# Reading the interface of a minibinder against ClpS

The starting design is an 80-residue minibinder that rests its second and fourth helices against the ATP-dependent Clp protease adaptor ClpS from Pseudonocardiaceae.

Target sequence: MKDEMGWRVVVRDDDVTTVHLVAYVLHLVCELPLPAAVDLMWQVHTRGEAEVDRFAGRHEAERLVARLQGYGLHGMVRAA

Starting binder sequence: MRRLYERYLREFREAIEEGDLEAAFLIYVFAVMRLLEGGADELAEEFYERSLELSGDEDLRRNIRRTYRFARRIVARLRA

Folding the sequences together gives this model.
């Protein structure tokens, strides 16, 4: 599997209703398997944030963040 | 959309009956978002109303109301 180390997409916690929306967006919009989406939701809830994907190119990471932000999620790009 | 609504409502009711309010709320968020994004606005409102009727817990009821307003704003924005 190709390593996508360049750029990390992170989602940060806001409140309980927001973390459940994280699972929705990751599973049904971003097409992650449901168990993975729920696990990331709980990481956001318990740890305050979670890395949801990585990309070699910054523009790909920024596109995912824009999509997450369209759903009202606190997504951001960080250097790996 | 009617089959999706009926499946989620059954799952929501079962989670409520089991006392698993976290699962119930996750089901609720998924149901409302899928129905709204699928264009089934009347079914989403019906699901919201039925979920309130089935929920005795005040914290759950508050989250159901707050999230419904949020979900409608998100989907309206996404449609624009």

On binder helix 2, E22, F25, L26 and V29 gather around target H20, while F30, M33, R34 and E37 meet target Y24 and its neighbours. On helix 4, F70 touches target L21, and I74 and L78 lie against target Y71. All structures and binding outcomes here are computed, not measured in a laboratory.

## 1. F30I

Binder F30, on helix 2, lies against target A23, Y24, H27, L28 and L34. Does F30I strengthen binding?

No, predicted binding is much weaker, and the start remains the running best. The candidate has no reliable pose to inspect, but a branched isoleucine may fit poorly where a flat ring spreads across the target.

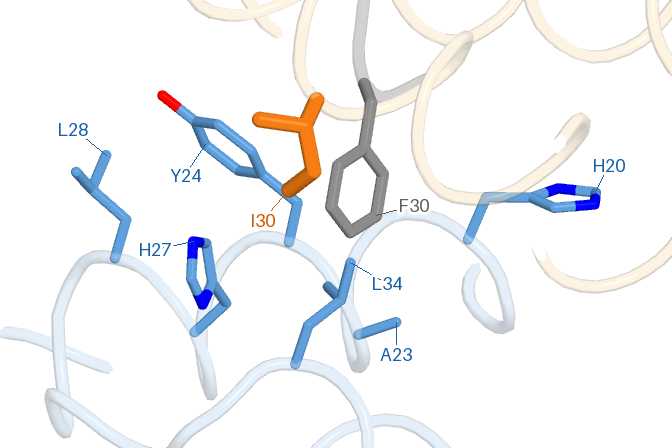
F30I near target Y24, H27 and L34, with the old side chain gray, the new one orange and target residues blue. The close-ups each come from a single predicted structure, whose polar contacts are dashed; the description keeps to bonds found in a majority of the models.

## 2. F25A

Binder F25, also on helix 2, touches target H20. Does F25A weaken or strengthen the grip?

It strengthens the predicted grip and is carried forward. A25 still touches H20. Binder N63 gains a hydrogen bond to that histidine and V29 reaches target L21 and Y24, although some contacts with target A23 and L28 disappear. Removing the bulky ring probably lets the binder settle better around H20.

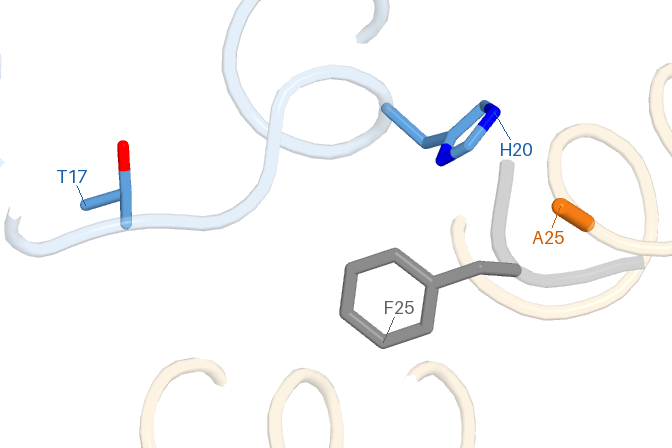
F25A beside target T17 and H20.

## 3. V29H and N63Q

Binder V29 sits against target H20, L21 and Y24, while N63 bonds to H20 from helix 4. Do V29H and N63Q together hurt binding?

Yes, predicted binding suffers badly, and no dependable pose emerges. A larger, polar histidine may not fit valine's snug site, though either substitution could contribute.

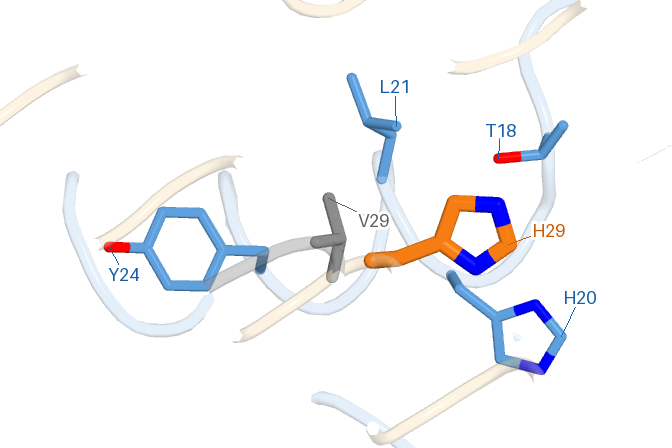
V29H among target T18, H20, L21 and Y24.

## 4. M33F and T67F

Binder M33 nestles among target L21, Y24 and Y71, and T67, on helix 4, hydrogen-bonds to target T18. Does combining M33F with T67F strengthen binding?

No, computed binding falls sharply, and the binder's placement becomes uncertain. Phenylalanine has neither methionine's flexibility nor threonine's hydroxyl, so crowding and a missing hydrogen bond are both plausible causes.

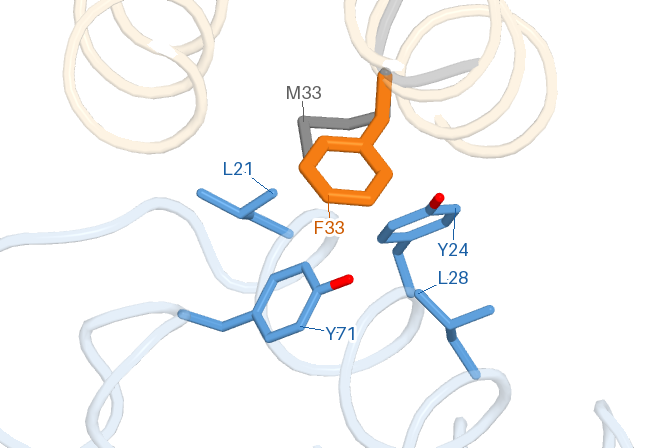
M33F laid onto the earlier design's pose, near target L21, Y24, L28 and Y71.

## 5. N63R

Binder N63 hydrogen-bonds to target H20. Does N63R loosen or tighten the grip?

It loosens the modelled grip greatly. R63 still bonds to H20, but binder R66 loses its hydrogen bonds to the backbone of target D15 and V16, and binder V29 leaves target Y24. Accommodating a long, positive side chain apparently disturbs the surrounding contacts.

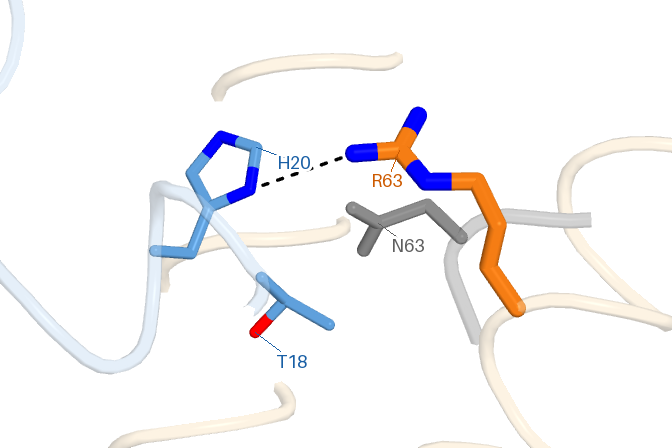
N63R beside target T18 and H20.

## 6. E22L and L78A

Binder E22 hydrogen-bonds to target H20, and L78, near the end of helix 4, touches target Y71. Do E22L and L78A hurt binding?

Yes, the predicted loss is large, with no trustworthy pose. Leucine cannot supply glutamate's hydrogen bond, and alanine offers less nonpolar surface than leucine, so the pair may loosen both ends of the interface.

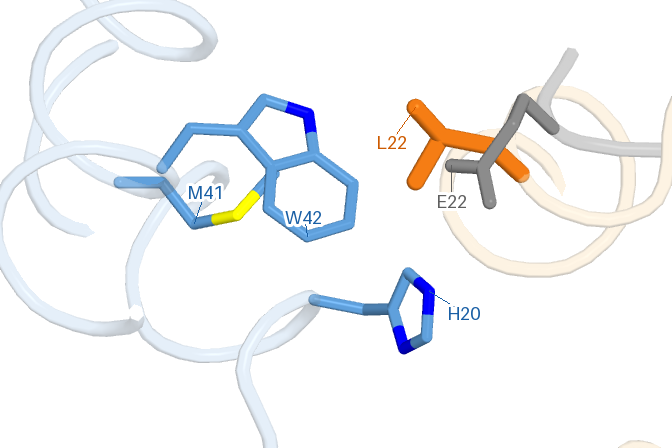
E22L near target H20, M41 and W42.

## 7. R34E and F70Y

Binder R34 only grazes target Y24, while F70 now rests on target V16 and T17. Do R34E and F70Y strengthen binding?

Yes, predicted binding improves, and both join F25A in the running best. Y70 keeps the ring's contacts and adds a hydrogen bond to the V16 backbone, while E34 still just brushes Y24. The new bond is a plausible reason, but the charge reversal at position 34 may also matter.

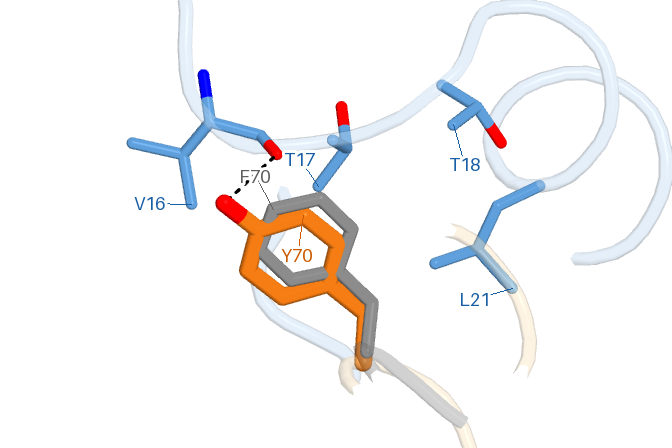
F70Y beside target V16, T17, T18 and L21.

## 8. N63Q

The amide of binder N63 bonds to target H20. Does N63Q alone weaken or strengthen the grip?

It weakens the computed grip. Q63 keeps the hydrogen bond, so the contacts do not explain the loss. Glutamine carries the same amide one carbon farther out, which may suit the spacing less well.

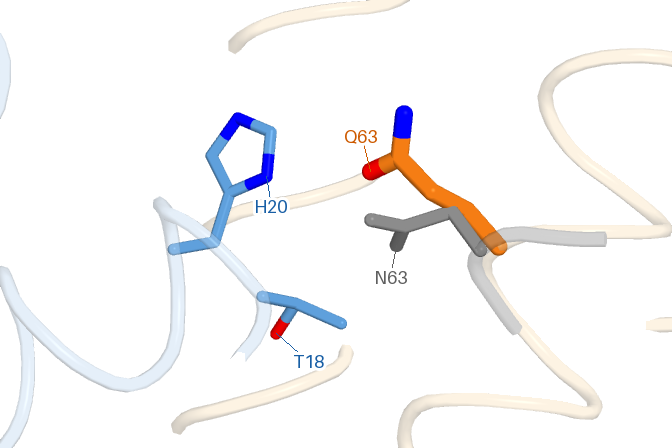
N63Q next to target T18 and H20.

## 9. F30S

In the running best, binder F30 covers target Y24, H27 and L34. Does F30S hurt binding?

Yes, it is predicted to hurt. S30 touches only Y24, and binder R66 loses its bond to the target V16 backbone, though binder L26 picks up target V38. Since both serine and isoleucine fall short here, the site seems to prefer a broad aromatic face.

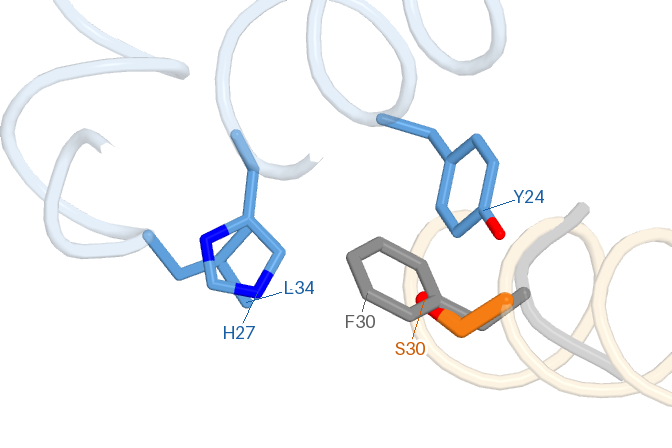
F30S facing target Y24, H27 and L34.

## 10. N63E and I74Q

Binder N63 bonds to target H20, and I74 leans on target L21 and Y71. Do N63E and I74Q strengthen binding?

No, binding is expected to be far weaker, and the pose is unresolved. Extra length and charge near H20, or a polar amide on a hydrophobic patch, could each be responsible.

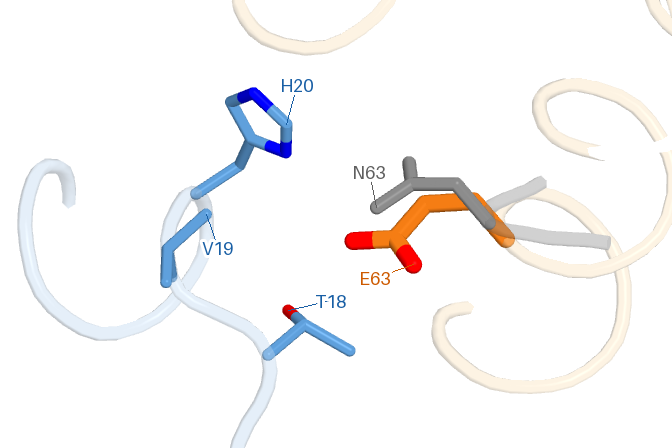
N63E near target T18, V19 and H20.

## 11. A25L and L26T

Binder A25 and L26 both touch target H20. Do A25L and L26T loosen or tighten the hold?

They loosen the predicted hold severely, leaving no clear bound arrangement. Leucine may bring back crowding at position 25, while threonine is shorter than the leucine it replaces and less suited to a helix. Their effects cannot be separated.

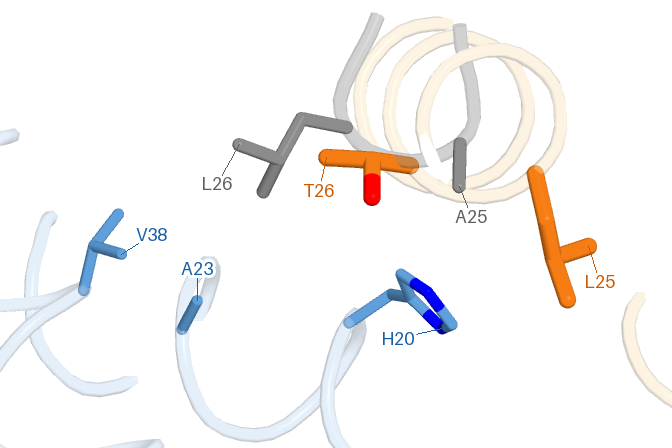
A25L and L26T near target H20, A23 and V38.

## 12. E22M

Binder E22 makes a hydrogen bond to target H20. Does E22M hurt binding?

Yes, modelled binding weakens. M22 lies against target H20 and W42, but the hydrogen bond is gone. A polar partner for the histidine appears to be worth more here than added nonpolar contact.

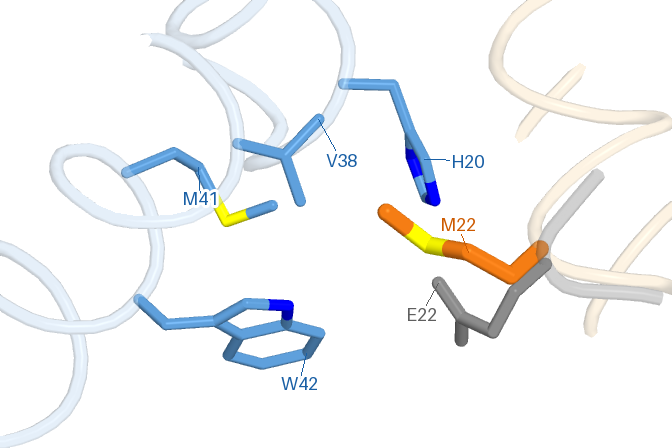
E22M among target H20, V38, M41 and W42.

## 13. R77P and L78F

On helix 4, binder R77 skims target Q69 through G72, and L78 contacts G70 and Y71. Do R77P and L78F strengthen binding?

No, predicted binding drops steeply. Neither new residue stays in contact with the target. Binder Y70 gains contact with target L21 and G72 but loses its bond to the V16 backbone. Proline probably disrupts the end of the helix, although the larger ring could also fit poorly.

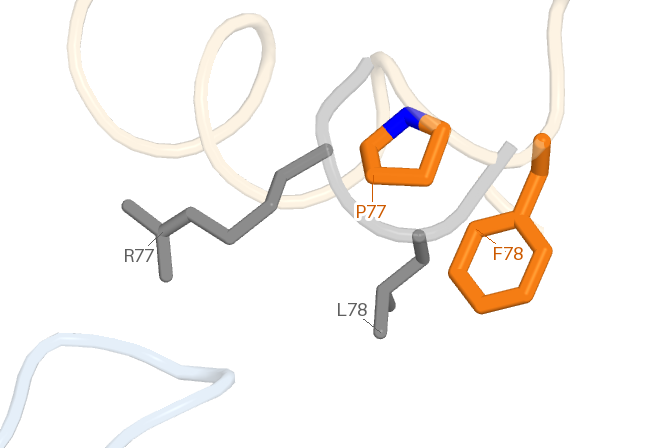
R77P and L78F, with the old binder laid onto the new pose and no target residue near enough to draw.

## 14. I74V

Binder I74 bridges target L21 and Y71. Does I74V weaken or strengthen the grip?

It weakens the predicted grip. V74 keeps Y71 but no longer reaches L21. Binder Y70 now touches L21 and switches its hydrogen bond from the backbone of target V16 to that of G72. Removing a single methyl group seems to leave a gap that draws the neighbouring ring out of place.

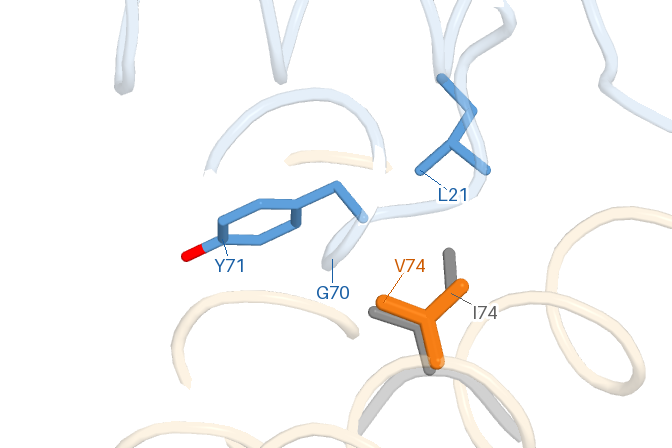
I74V beside target L21, G70 and Y71.

## 15. E34L

Binder E34, on helix 2, makes only glancing contact with target Y24. Does E34L hurt binding?

Yes, computed binding declines. L34 settles against Y24, but binder V29 loses that tyrosine, and binder Y70 gives up its bond to target V16 while gaining contact with L21. The local gain may come at the cost of a poorer overall fit.

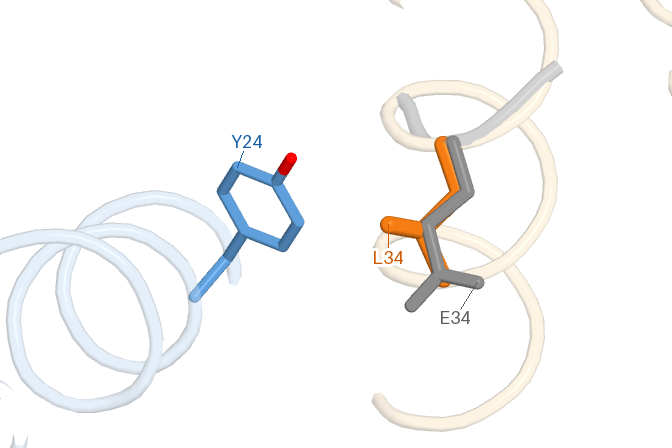
E34L next to target Y24.

## 16. Y70N

Binder Y70 rests on target V16 and T17 and bonds to the V16 backbone. Does Y70N strengthen binding?

Yes, predicted binding is stronger, and Y70N enters the running best. N70 hydrogen-bonds to the backbone of target V16 and T18 and touches L21. A compact amide can both donate and accept hydrogen bonds, and it likely matches this loop's backbone better than a large ring does.

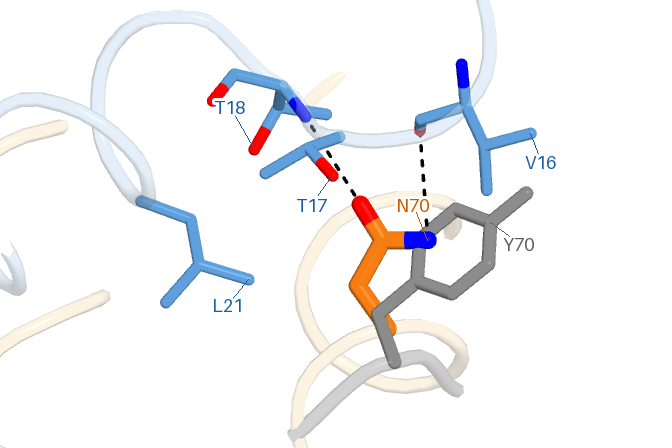
Y70N beside target V16, T17, T18 and L21.

## 17. A25Y and N63E

Binder A25 touches target H20, and N63 hydrogen-bonds to it. Do A25Y and N63E loosen or tighten the grip?

They greatly loosen the modelled grip. Y25 still touches H20, but E63 loses the bond and lies against target T18, and binder M33 parts from target Y71. The result fits a preference for short side chains at both positions, without isolating either.

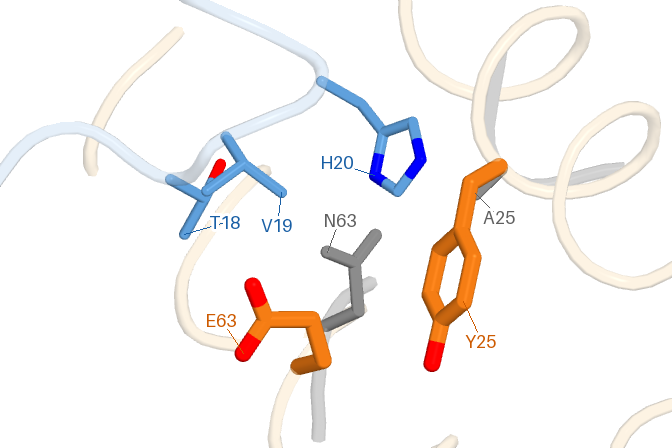
A25Y and N63E around target T18, V19 and H20.

## 18. E22H and M33V

Binder E22 bonds to target H20, and M33 spans target L21, Y24 and Y71. Do E22H and M33V hurt binding?

Yes, predicted binding is far weaker. H22 keeps a hydrogen bond to H20, but V33 reaches only Y24, and binder E37 loses its hydrogen bond to that tyrosine. Valine's short reach is a likely cause, though losing the negative charge at position 22 may contribute.

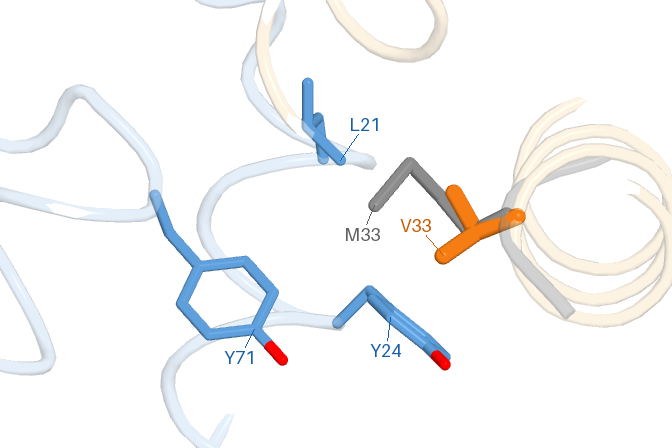
M33V facing target L21, Y24 and Y71.

## The best design and what ClpS wants

Candidate 16 is the best overall. It differs from the start by F25A, R34E and F70N, has a confidently modelled interface, and is predicted to bind far better.

Final binder sequence: MRRLYERYLREFREAIEEGDLEAAALIYVFAVMELLEGGADELAEEFYERSLELSGDEDLRRNIRRTYRNARRIVARLRA

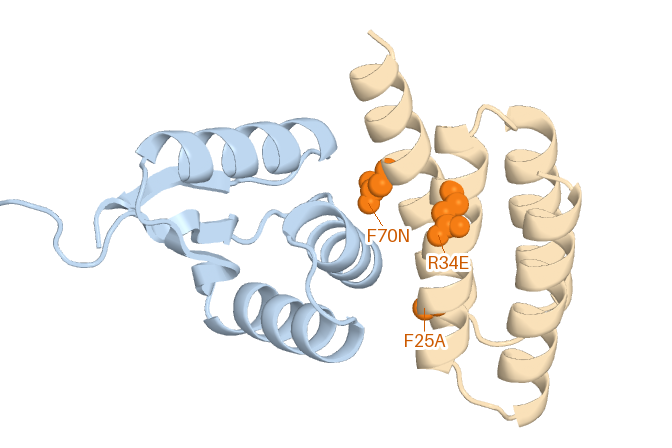
The whole final complex, with the target pale blue, the binder pale orange and side chains that differ from the start as orange spheres.

Around target H20, the predictions favor a small alanine at binder position 25, nonpolar contact from L26 and V29, and hydrogen bonds from E22 and N63. Length seems important at 63, where glutamine and arginine keep the bond yet fare worse.

Across target L21, Y24 and Y71, they favor hydrophobic binder side chains with enough reach: aromatic F30, flexible M33, I74 and L78. Binder E37 hydrogen-bonds to the tyrosines, and glutamate does better than leucine at the peripheral position 34. Along the target loop from D15 to T18, they favor polar partners, supplied by binder R66, T67 and N70. Support is most direct at positions 22, 25, 30, 34, 63, 70 and 74, where single substitutions isolate the effect.

The predictions argue against bulk at 25, longer side chains at 63, losing the ring at 30, trimming 74, and probably proline at 77. They also disfavor gaining nonpolar contact at 22 or 34 at the expense of existing hydrogen bonds.